# Shaping a minibinder against an archaeal ArsR family regulator

The target was an ArsR family transcriptional regulator from a Thermoproteota archaeon. The site was an almost wholly helical surface, formed by the start of the chain and a stretch toward its other end, where hydrophobic side chains mingled with acidic and polar ones.

Target sequence: MEEDKEAAEVFQALASEVRIRIVKSLKEGPKTWSELMFSLKVNPKILDESLKKLIKAGVVVKEKNKYRLTDLGDYILQIITPIAELAITVINSFLYGLTSTKKKEQSK

Starting binder, 87 residues: SVHMNITNPAERRRFRRVSRTIRKPGIKFLIKIYKRFDAMGPAGEEIVEMAEDILEKLKADLKELMDDDDSFDFSEVDEILRKKHAR

Folding the sequences together gives this model.
């Protein structure tokens, strides 16, 4: 109920390619709106809406003219990153695993 | 990393709830990945090892976050980690 709503807000805030890019960019450190706009090259209205959703979910906070990850946002990214790396490895294994059997046997 | 510096009790409770809620389905998903690629034998070994490492960390973190009234069935994770450590 209450915890389901809080978790759903976090998941929904990160259910967007643009919002994930914002969060990854802010992992490098706090950034201004202009720095985010130039680095991500997204529509200004989309950037504003995305930042609002991330702030509402508690993933991002605005301090003066800069945006930064909250502790929750940084923690969520830490969970997602290794799972994303696993997913990439799965995709690569599928693309190469069907055709790389001879190379693997020779290297043994 | 984020466990130690949240001094407001309400904010700490919110952080713990959200963190538990995210980690439980993450563990269940990783068990499914493990089983699928473990069944492939040597061809799945890299993915199996990555899943094992992530499961070990997620279990440790979830246990730290759980309250006395919270419960989660770790039996499948524990079997996976037993096999990992036996190698």
């Amino acid at each position: 109920m209450e915890e389901d709503k809080e978790a759903a807000e976090v998941f929904q805030a990160l259910a967007s390619e643009v919002r994930i890019r914002i969060v990854k960019s802010l992992k490098e450190g706090p950034k201004t709106w202009s720095e985010l706009m130039f680095s991500l090259k997204v529509n200004p209205k989309i950037l504003d809406e995305s930042l609002k959703k991330l702030i509402k979910a508690g993933v991002v906070v605005k301090e003066k003219n800069k945006y930064r990850l909250t502790d929750l946002g940084d923690y969520i990214l830490q969970i997602i990153t290794p799972i994303a790396e696993l997913a990439i490895t799965v995709i690569n294994s599928f693309l190469y695993g069907l055709t790389s059997t001879k190379k693997k046997e020779q290297s043994k | 990393s984020v466990h130690m510096n949240i001094t407001n009790p309400a904010e700490r409770r919110r952080f713990r709830r959200v963190s538990r809620t995210i980690r439980k389905p993450g563990i269940k998903f990783l068990i499914k990945i493990y089983k699928r690629f473990d069944a492939m034998g040597p061809a799945g070994e890299e993915i199996v090892e990555m899943a094992e490492d992530i499961l070990e960390k997620l279990k440790a973190d979830l246990k730290e976050l759980m309250d006395d009234d919270d419960s989660f069935d770790f039996s499948e994770v524990d079997e996976i980690l037993r096999k990992k450590h036996a190698r």

All structures and changes in binding were computed, and none was measured. Every swap was made in the binder, and each variant was compared with the baseline, the best design up to that point.

## 1. V18M and M50Q

Val18 lay in the binder's first helix and Met50 in its second. Neither had assignable contacts, because the starting design could not be placed reliably on the target. The variant was predicted to leave the binder better able to bind, and became the baseline. Met18 rested against the target's Leu72 and Ile76, and Gln50 against its Leu86. Both helices now had a foothold, though neither swap could be credited alone.

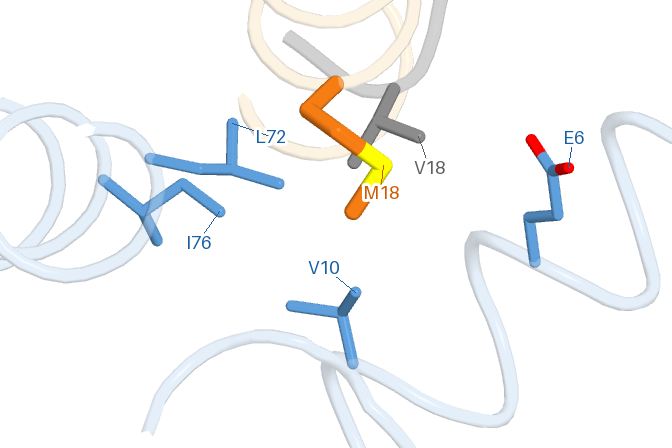
V18M near the target's Glu6, Val10, Leu72 and Ile76, with the old side chain gray, the new one orange and target residues blue. Dashes in these pictures mark polar contacts in a single prediction; a bond that most other predictions lack is treated as absent in the text.

## 2. M4I and S19A

Met4, in the binder's opening loop, grazed the target's Tyr75, while Ser19 in the first helix lay against that ring. Set against the baseline, this variant was a weaker predicted binder and was dropped. It had no dependable placement. Losing the serine hydroxyl or branching the loop residue might have been responsible.

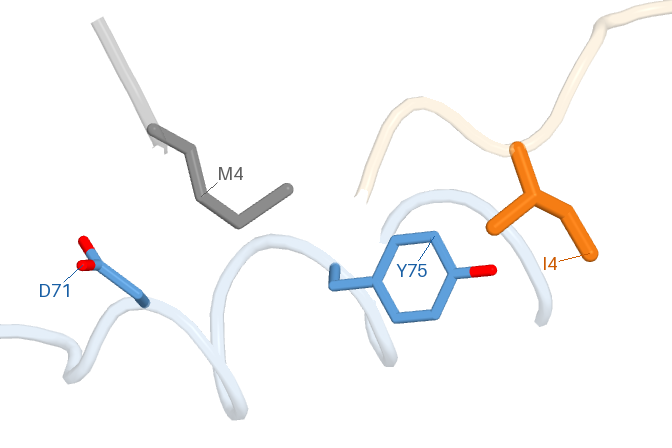
M4I near the target's Asp71 and Tyr75, with the variant laid onto the earlier design's pose.

## 3. M4I and P25M

The swap of Met4, at the edge of the target's Tyr75, was now paired with one at first-helix Pro25, which touched the target's Phe11. The modelled interaction improved, and both swaps were kept. Ile4 packed against Tyr75, and Met25 reached the target's Ala8 as well as Phe11. The binder's Ser19 gained a hydrogen bond to Tyr75. Methionine's reach and better helix compatibility may have helped, and suspicion for the previous loss shifted toward S19A.

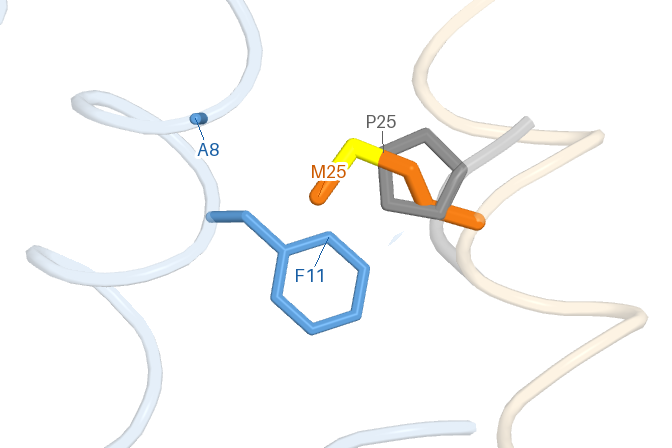
P25M beside the target's Ala8 and Phe11.

## 4. R23V

Arg23, in the first helix, leaned on the target's Ile79. The variant appeared in the model to bind more strongly than the baseline, and replaced it. Val23 lay against the target's Tyr75 instead, where a compact nonpolar group plausibly fitted better than a long charged one.

Other contacts moved too. The binder's Arg17 exchanged a salt bridge with the target's Glu3 for one with Glu6, its Ile6 met the target's Asp71, and its Lys57 hydrogen-bonded to the target's Gln78. Tyr75 lost its contact with Ile4 and its hydrogen bond with Ser19.

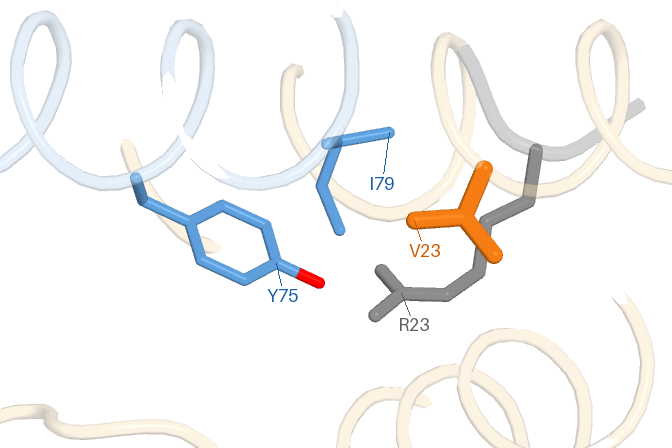
R23V beside the target's Tyr75 and Ile79.

## 5. S19W and E46L

Ser19 sat against the target's Tyr75, and Glu46 in the second helix brushed its Thr89. Following these swaps, the target was expected to be bound far more weakly, so the baseline stood. No credible binding arrangement remained. Tryptophan may have been too bulky for serine's place, although this pair alone could not establish that.

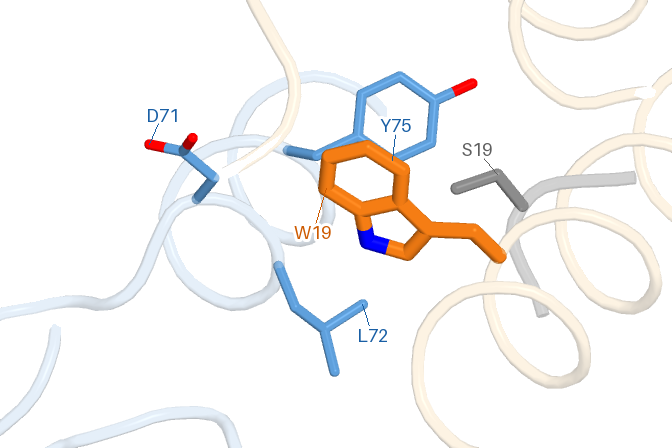
S19W near the target's Asp71, Leu72 and Tyr75.

## 6. G26L and E45Q

Gly26 in the first helix only skimmed the target's Ile83, and Glu45 in the second had no lasting partner. The variant was predicted to be better able to bind, and both swaps were carried forward. Leu26 covered the target's Ile79 and Ile83, while Gln45 stayed unengaged. The binder's Gln50 gained a hydrogen bond to the target's Thr89, though its Met25 left the target's Phe11 and its Phe29 left Ile83. Filling a hydrophobic gap with leucine was the likelier explanation, but was not tested separately.

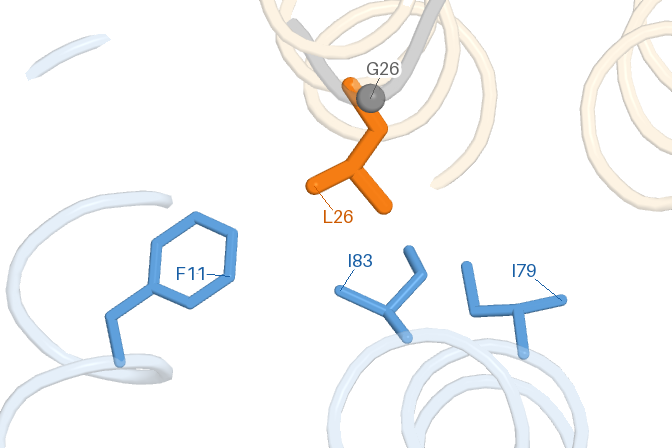
G26L near the target's Phe11, Ile79 and Ile83.

## 7. F15N and I47M

Phe15 in the first helix spanned the target's Asp71, Leu72 and Tyr75, and Ile47 in the second spanned its Leu86, Thr89 and Val90. Compared with the baseline, the variant was a much weaker binder in the model and was discarded. Asn15 kept only Leu72, and Met47 lost Val90. The binder shifted, gaining contacts along its first helix but losing several along its second, including Gln50's hydrogen bond. Disturbing two broad nonpolar contacts together probably cost more than the shift recovered.

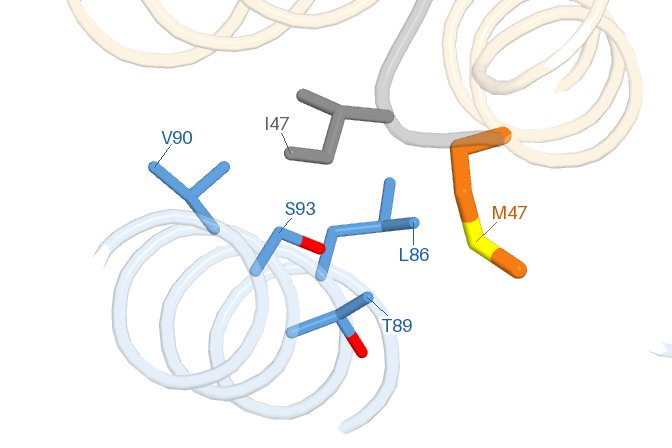
I47M near the target's Leu86, Thr89, Val90 and Ser93.

## 8. R17E and T21M

In the first helix, Arg17 formed a salt bridge with the target's Glu6, and both it and Thr21 touched the target's Glu3. The computed interaction was poorer, and neither swap was kept. Glu17 held no persistent contact, while Met21 reached the target's Glu3 and Asp4. Reversing a charge beside this acidic patch likely outweighed the added packing.

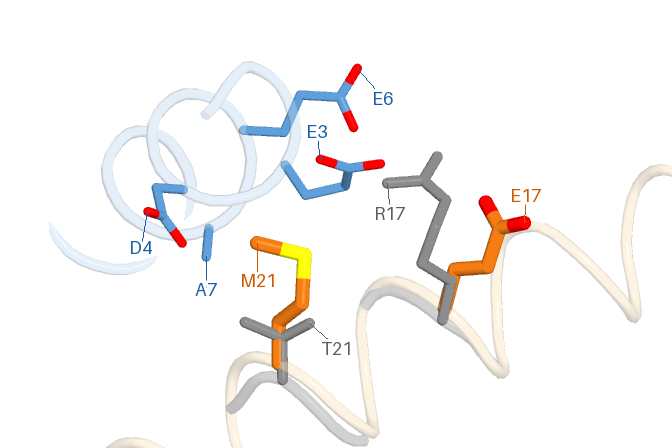
T21M and R17E near the target's Glu3, Asp4, Glu6 and Ala7.

## 9. V23I and K83R

Val23 rested on the target's Tyr75, whereas Lys83 in the binder's third helix had no regular contact. The variant seemed, by prediction, to bind about as strongly as the baseline, which was retained. Ile23 kept Tyr75 and Arg83 found no partner, while the binder's Lys57 stopped packing against the target's Gln78. Isoleucine's extra carbon apparently offered little.

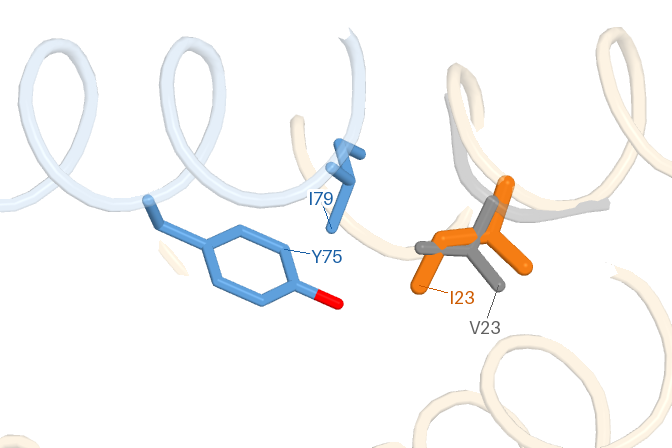
V23I beside the target's Tyr75 and Ile79.

## 10. E46L

Glu46 now packed against the target's Thr89. After this swap, the target was expected to be bound equally well, and the baseline was unchanged. Leu46 made the same contact, and the binder's Met25 regained the target's Phe11. Position 46 seemed not to need its charge, which pointed to tryptophan as the problem in variant 5, although the baseline had since changed.

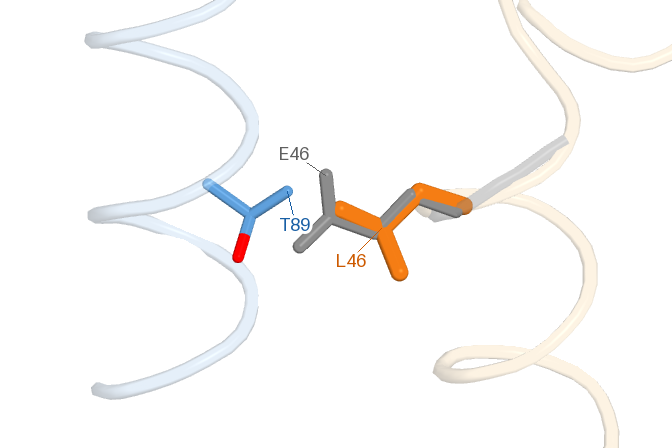
E46L beside the target's Thr89.

## 11. R14K and F15K

Arg14 in the first helix lightly touched the target's Glu6, Ala57 and Leu72, and Phe15 covered its Asp71, Leu72 and Tyr75. The swaps were predicted to leave the binder far less able to bind, and were rejected. Lys14 lost steady contact. Lys15 kept Asp71 and Leu72 but not Tyr75, suggesting that a positive charge near the aspartate was no substitute for a ring.

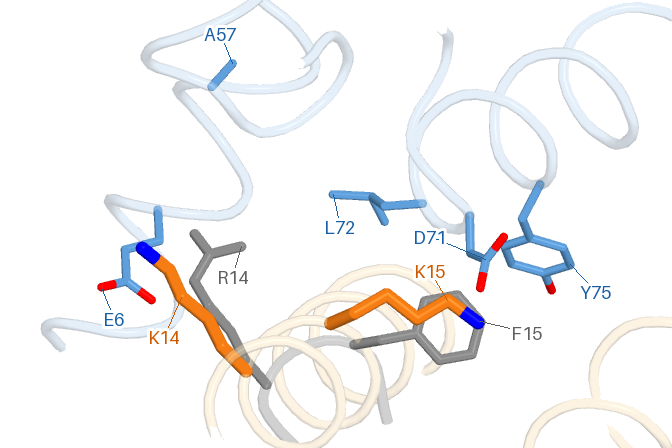
F15K and R14K near the target's Glu6, Ala57, Asp71, Leu72 and Tyr75.

## 12. R17H and M18H

Arg17 touched the target's Glu3 and paired with its Glu6, while Met18 lay against Glu6 and the target's Leu72. Beside the baseline, this was a far weaker predicted binder and was set aside. His17 disengaged, His18 kept only Leu72, and the binder's Ile22 lost the target's Ala7. Histidine, short and mostly uncharged, probably could not replace arginine's salt bridge, and its polar ring may have suited position 18 poorly.

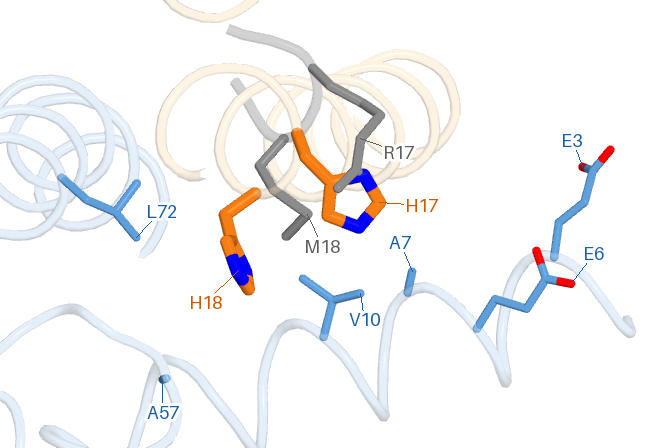
M18H and R17H near the target's Glu3, Glu6, Ala7, Val10 and Leu72.

## 13. I6L and F15H

Ile6 in the opening loop had no stable contact at this stage, and Phe15 lay across the target's Asp71, Leu72 and Tyr75. The modelled interaction worsened, so the baseline remained. Leu6 was likewise unengaged, while His15 touched the target's Thr70 and Leu72, giving up Asp71 and Tyr75. A smaller, more polar ring apparently could not cover the same patch.

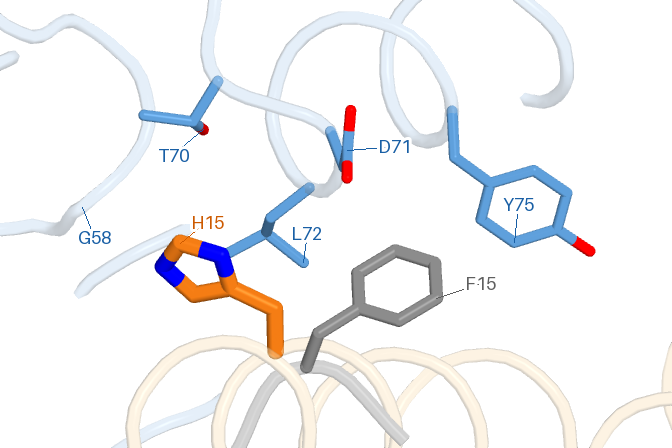
F15H near the target's Gly58, Thr70, Asp71, Leu72 and Tyr75.

## 14. F15V and I47S

These swaps replaced Phe15, on the target's Asp71, Leu72 and Tyr75, and Ile47, on its Leu86, Thr89 and Val90. The variant appeared in the calculations to bind much less strongly and was abandoned. Val15 reached only Leu72, and Ser47 merely grazed Leu86 and Thr89. As in variant 7, the first helix gained contacts while the second lost them, including Gln50's hydrogen bond. Both replacements were probably too small, though their effects could not be separated.

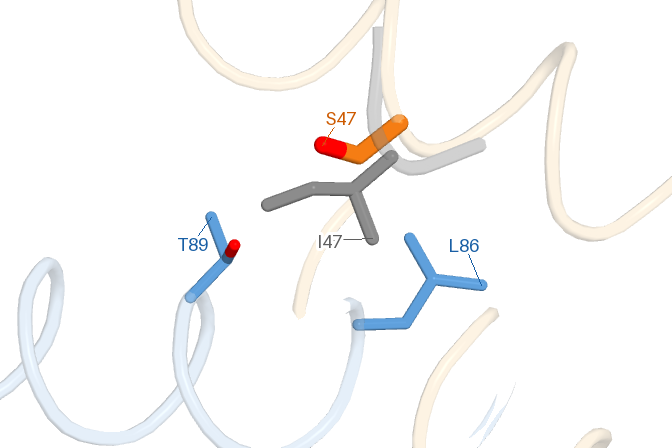
I47S beside the target's Leu86 and Thr89, with the old binder laid onto the new pose.

## 15. M18V

Met18 touched the target's Glu6 and Leu72, and this swap restored the starting residue. The target was now expected to be bound better, and the variant became the baseline. Val18 had the same partners, so the contacts did not explain the gain. M50Q may have supplied the benefit in variant 1, or the intervening swaps may have changed what fitted here.

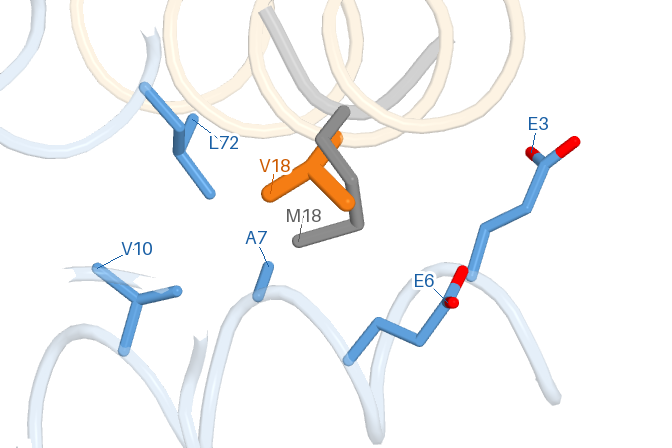
M18V near the target's Glu3, Glu6, Ala7, Val10 and Leu72.

## 16. I4H and E46L

Ile4 in the loop now lay against the target's Asp71, and Glu46 against its Thr89. The variant was predicted to be just as able to bind, and was not adopted. His4 brushed the target's Asp71, Asp74 and Tyr75, while Leu46 kept Thr89. Both positions appeared tolerant of these changes in polarity.

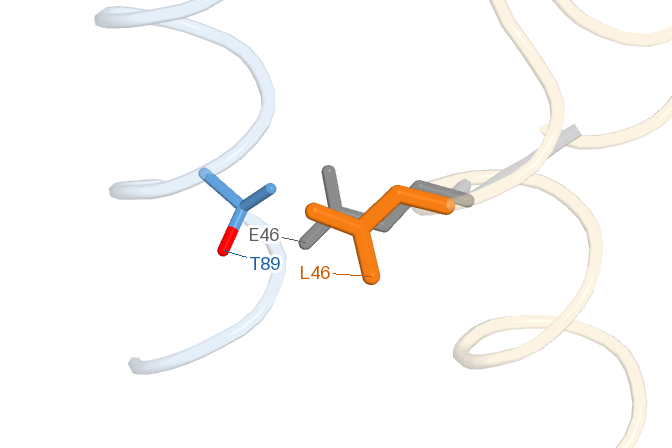
E46L next to the target's Thr89.

## 17. E11A

Glu11 in the first helix sat near the target's Asp71, bringing like charges together. The variant was an equivalent binder in the model, so the baseline held. Ala11 made no lasting contact, and the binder's Val2 left the target's Tyr75. The repulsion may have been mild, or its relief offset by that loss.

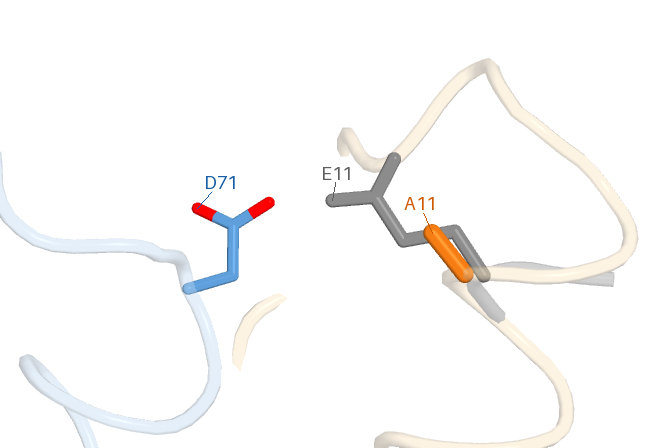
E11A near the target's Asp71.

## 18. F15Y and L30P

Phe15 covered the target's Asp71, Leu72 and Tyr75, and Leu30, later in the first helix, skimmed its Ile83 and Leu86. The computed interaction was about equal to the baseline's, and neither swap was kept. Tyr15 preserved all those partners, suggesting that a large aromatic ring was what mattered. Pro30 only grazed Leu86. The binder's Phe29 gained the target's Ile83, Leu86 and Ala87, perhaps compensating as its Glu46 left the target's Thr89 and its Ile47 left Leu86.

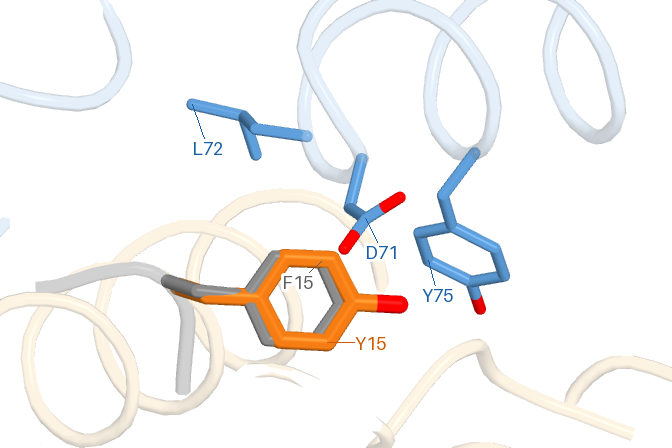
F15Y beside the target's Asp71, Leu72 and Tyr75.

## What the target wanted

The best design was variant 15, carrying M4I, R23V, P25M, G26L, E45Q and M50Q. It was predicted to bind far better than the start, with a confidently modelled interface.

Final sequence: SVHINITNPAERRRFRRVSRTIVKMLIKFLIKIYKRFDAMGPAGQEIVEQAEDILEKLKADLKELMDDDDSFDFSEVDEILRKKHAR

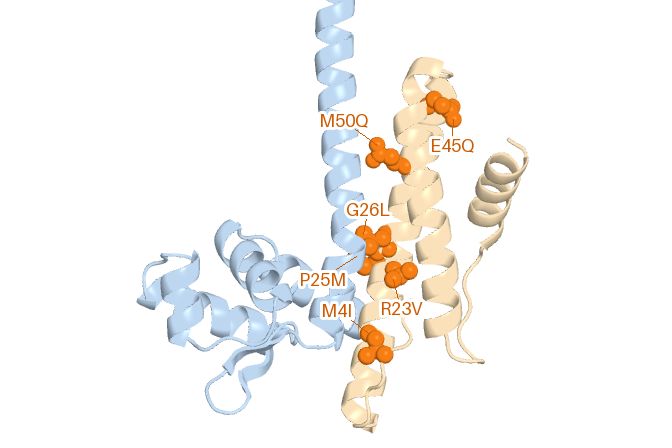
The final complex, with the target pale blue, the binder pale orange and side chains that differ from the start as orange spheres.

The predictions favored a largely nonpolar face built from two helices. On the first, they favored phenylalanine or tyrosine at position 15, across the target's Asp71, Leu72 and Tyr75. Compact residues suited the positions nearby: valine at 18 against Leu72, and serine at 19 and valine or isoleucine at 23 against Tyr75. The binder's Ile22, Met25 and Leu26 extended this face over the target's Ala7, Val10, Phe11, Ile76, Ile79 and Ile83. On the second helix, Ile47, Ile54 and Leu58 covered the target's hydrophobic stretch from Ile79 to Val90, although Ile54 and Leu58, like Ile22, were never varied.

Polar contacts completed the favored arrangement. The binder's Arg14 and Arg17 formed salt bridges with the target's Glu6, and its Gln50, Lys57 and Asp61 hydrogen-bonded to the target's Thr89, Gln78 and Tyr75, respectively.

The predictions disfavored smaller or charged residues at binder position 15, loss of either arginine, histidine at 18, alanine or tryptophan at 19, and methionine or serine at 47. These warnings all came from paired swaps, so individual blame remained an inference. Leucine at 46 and alanine at 11, each tested alone, brought no predicted gain or loss.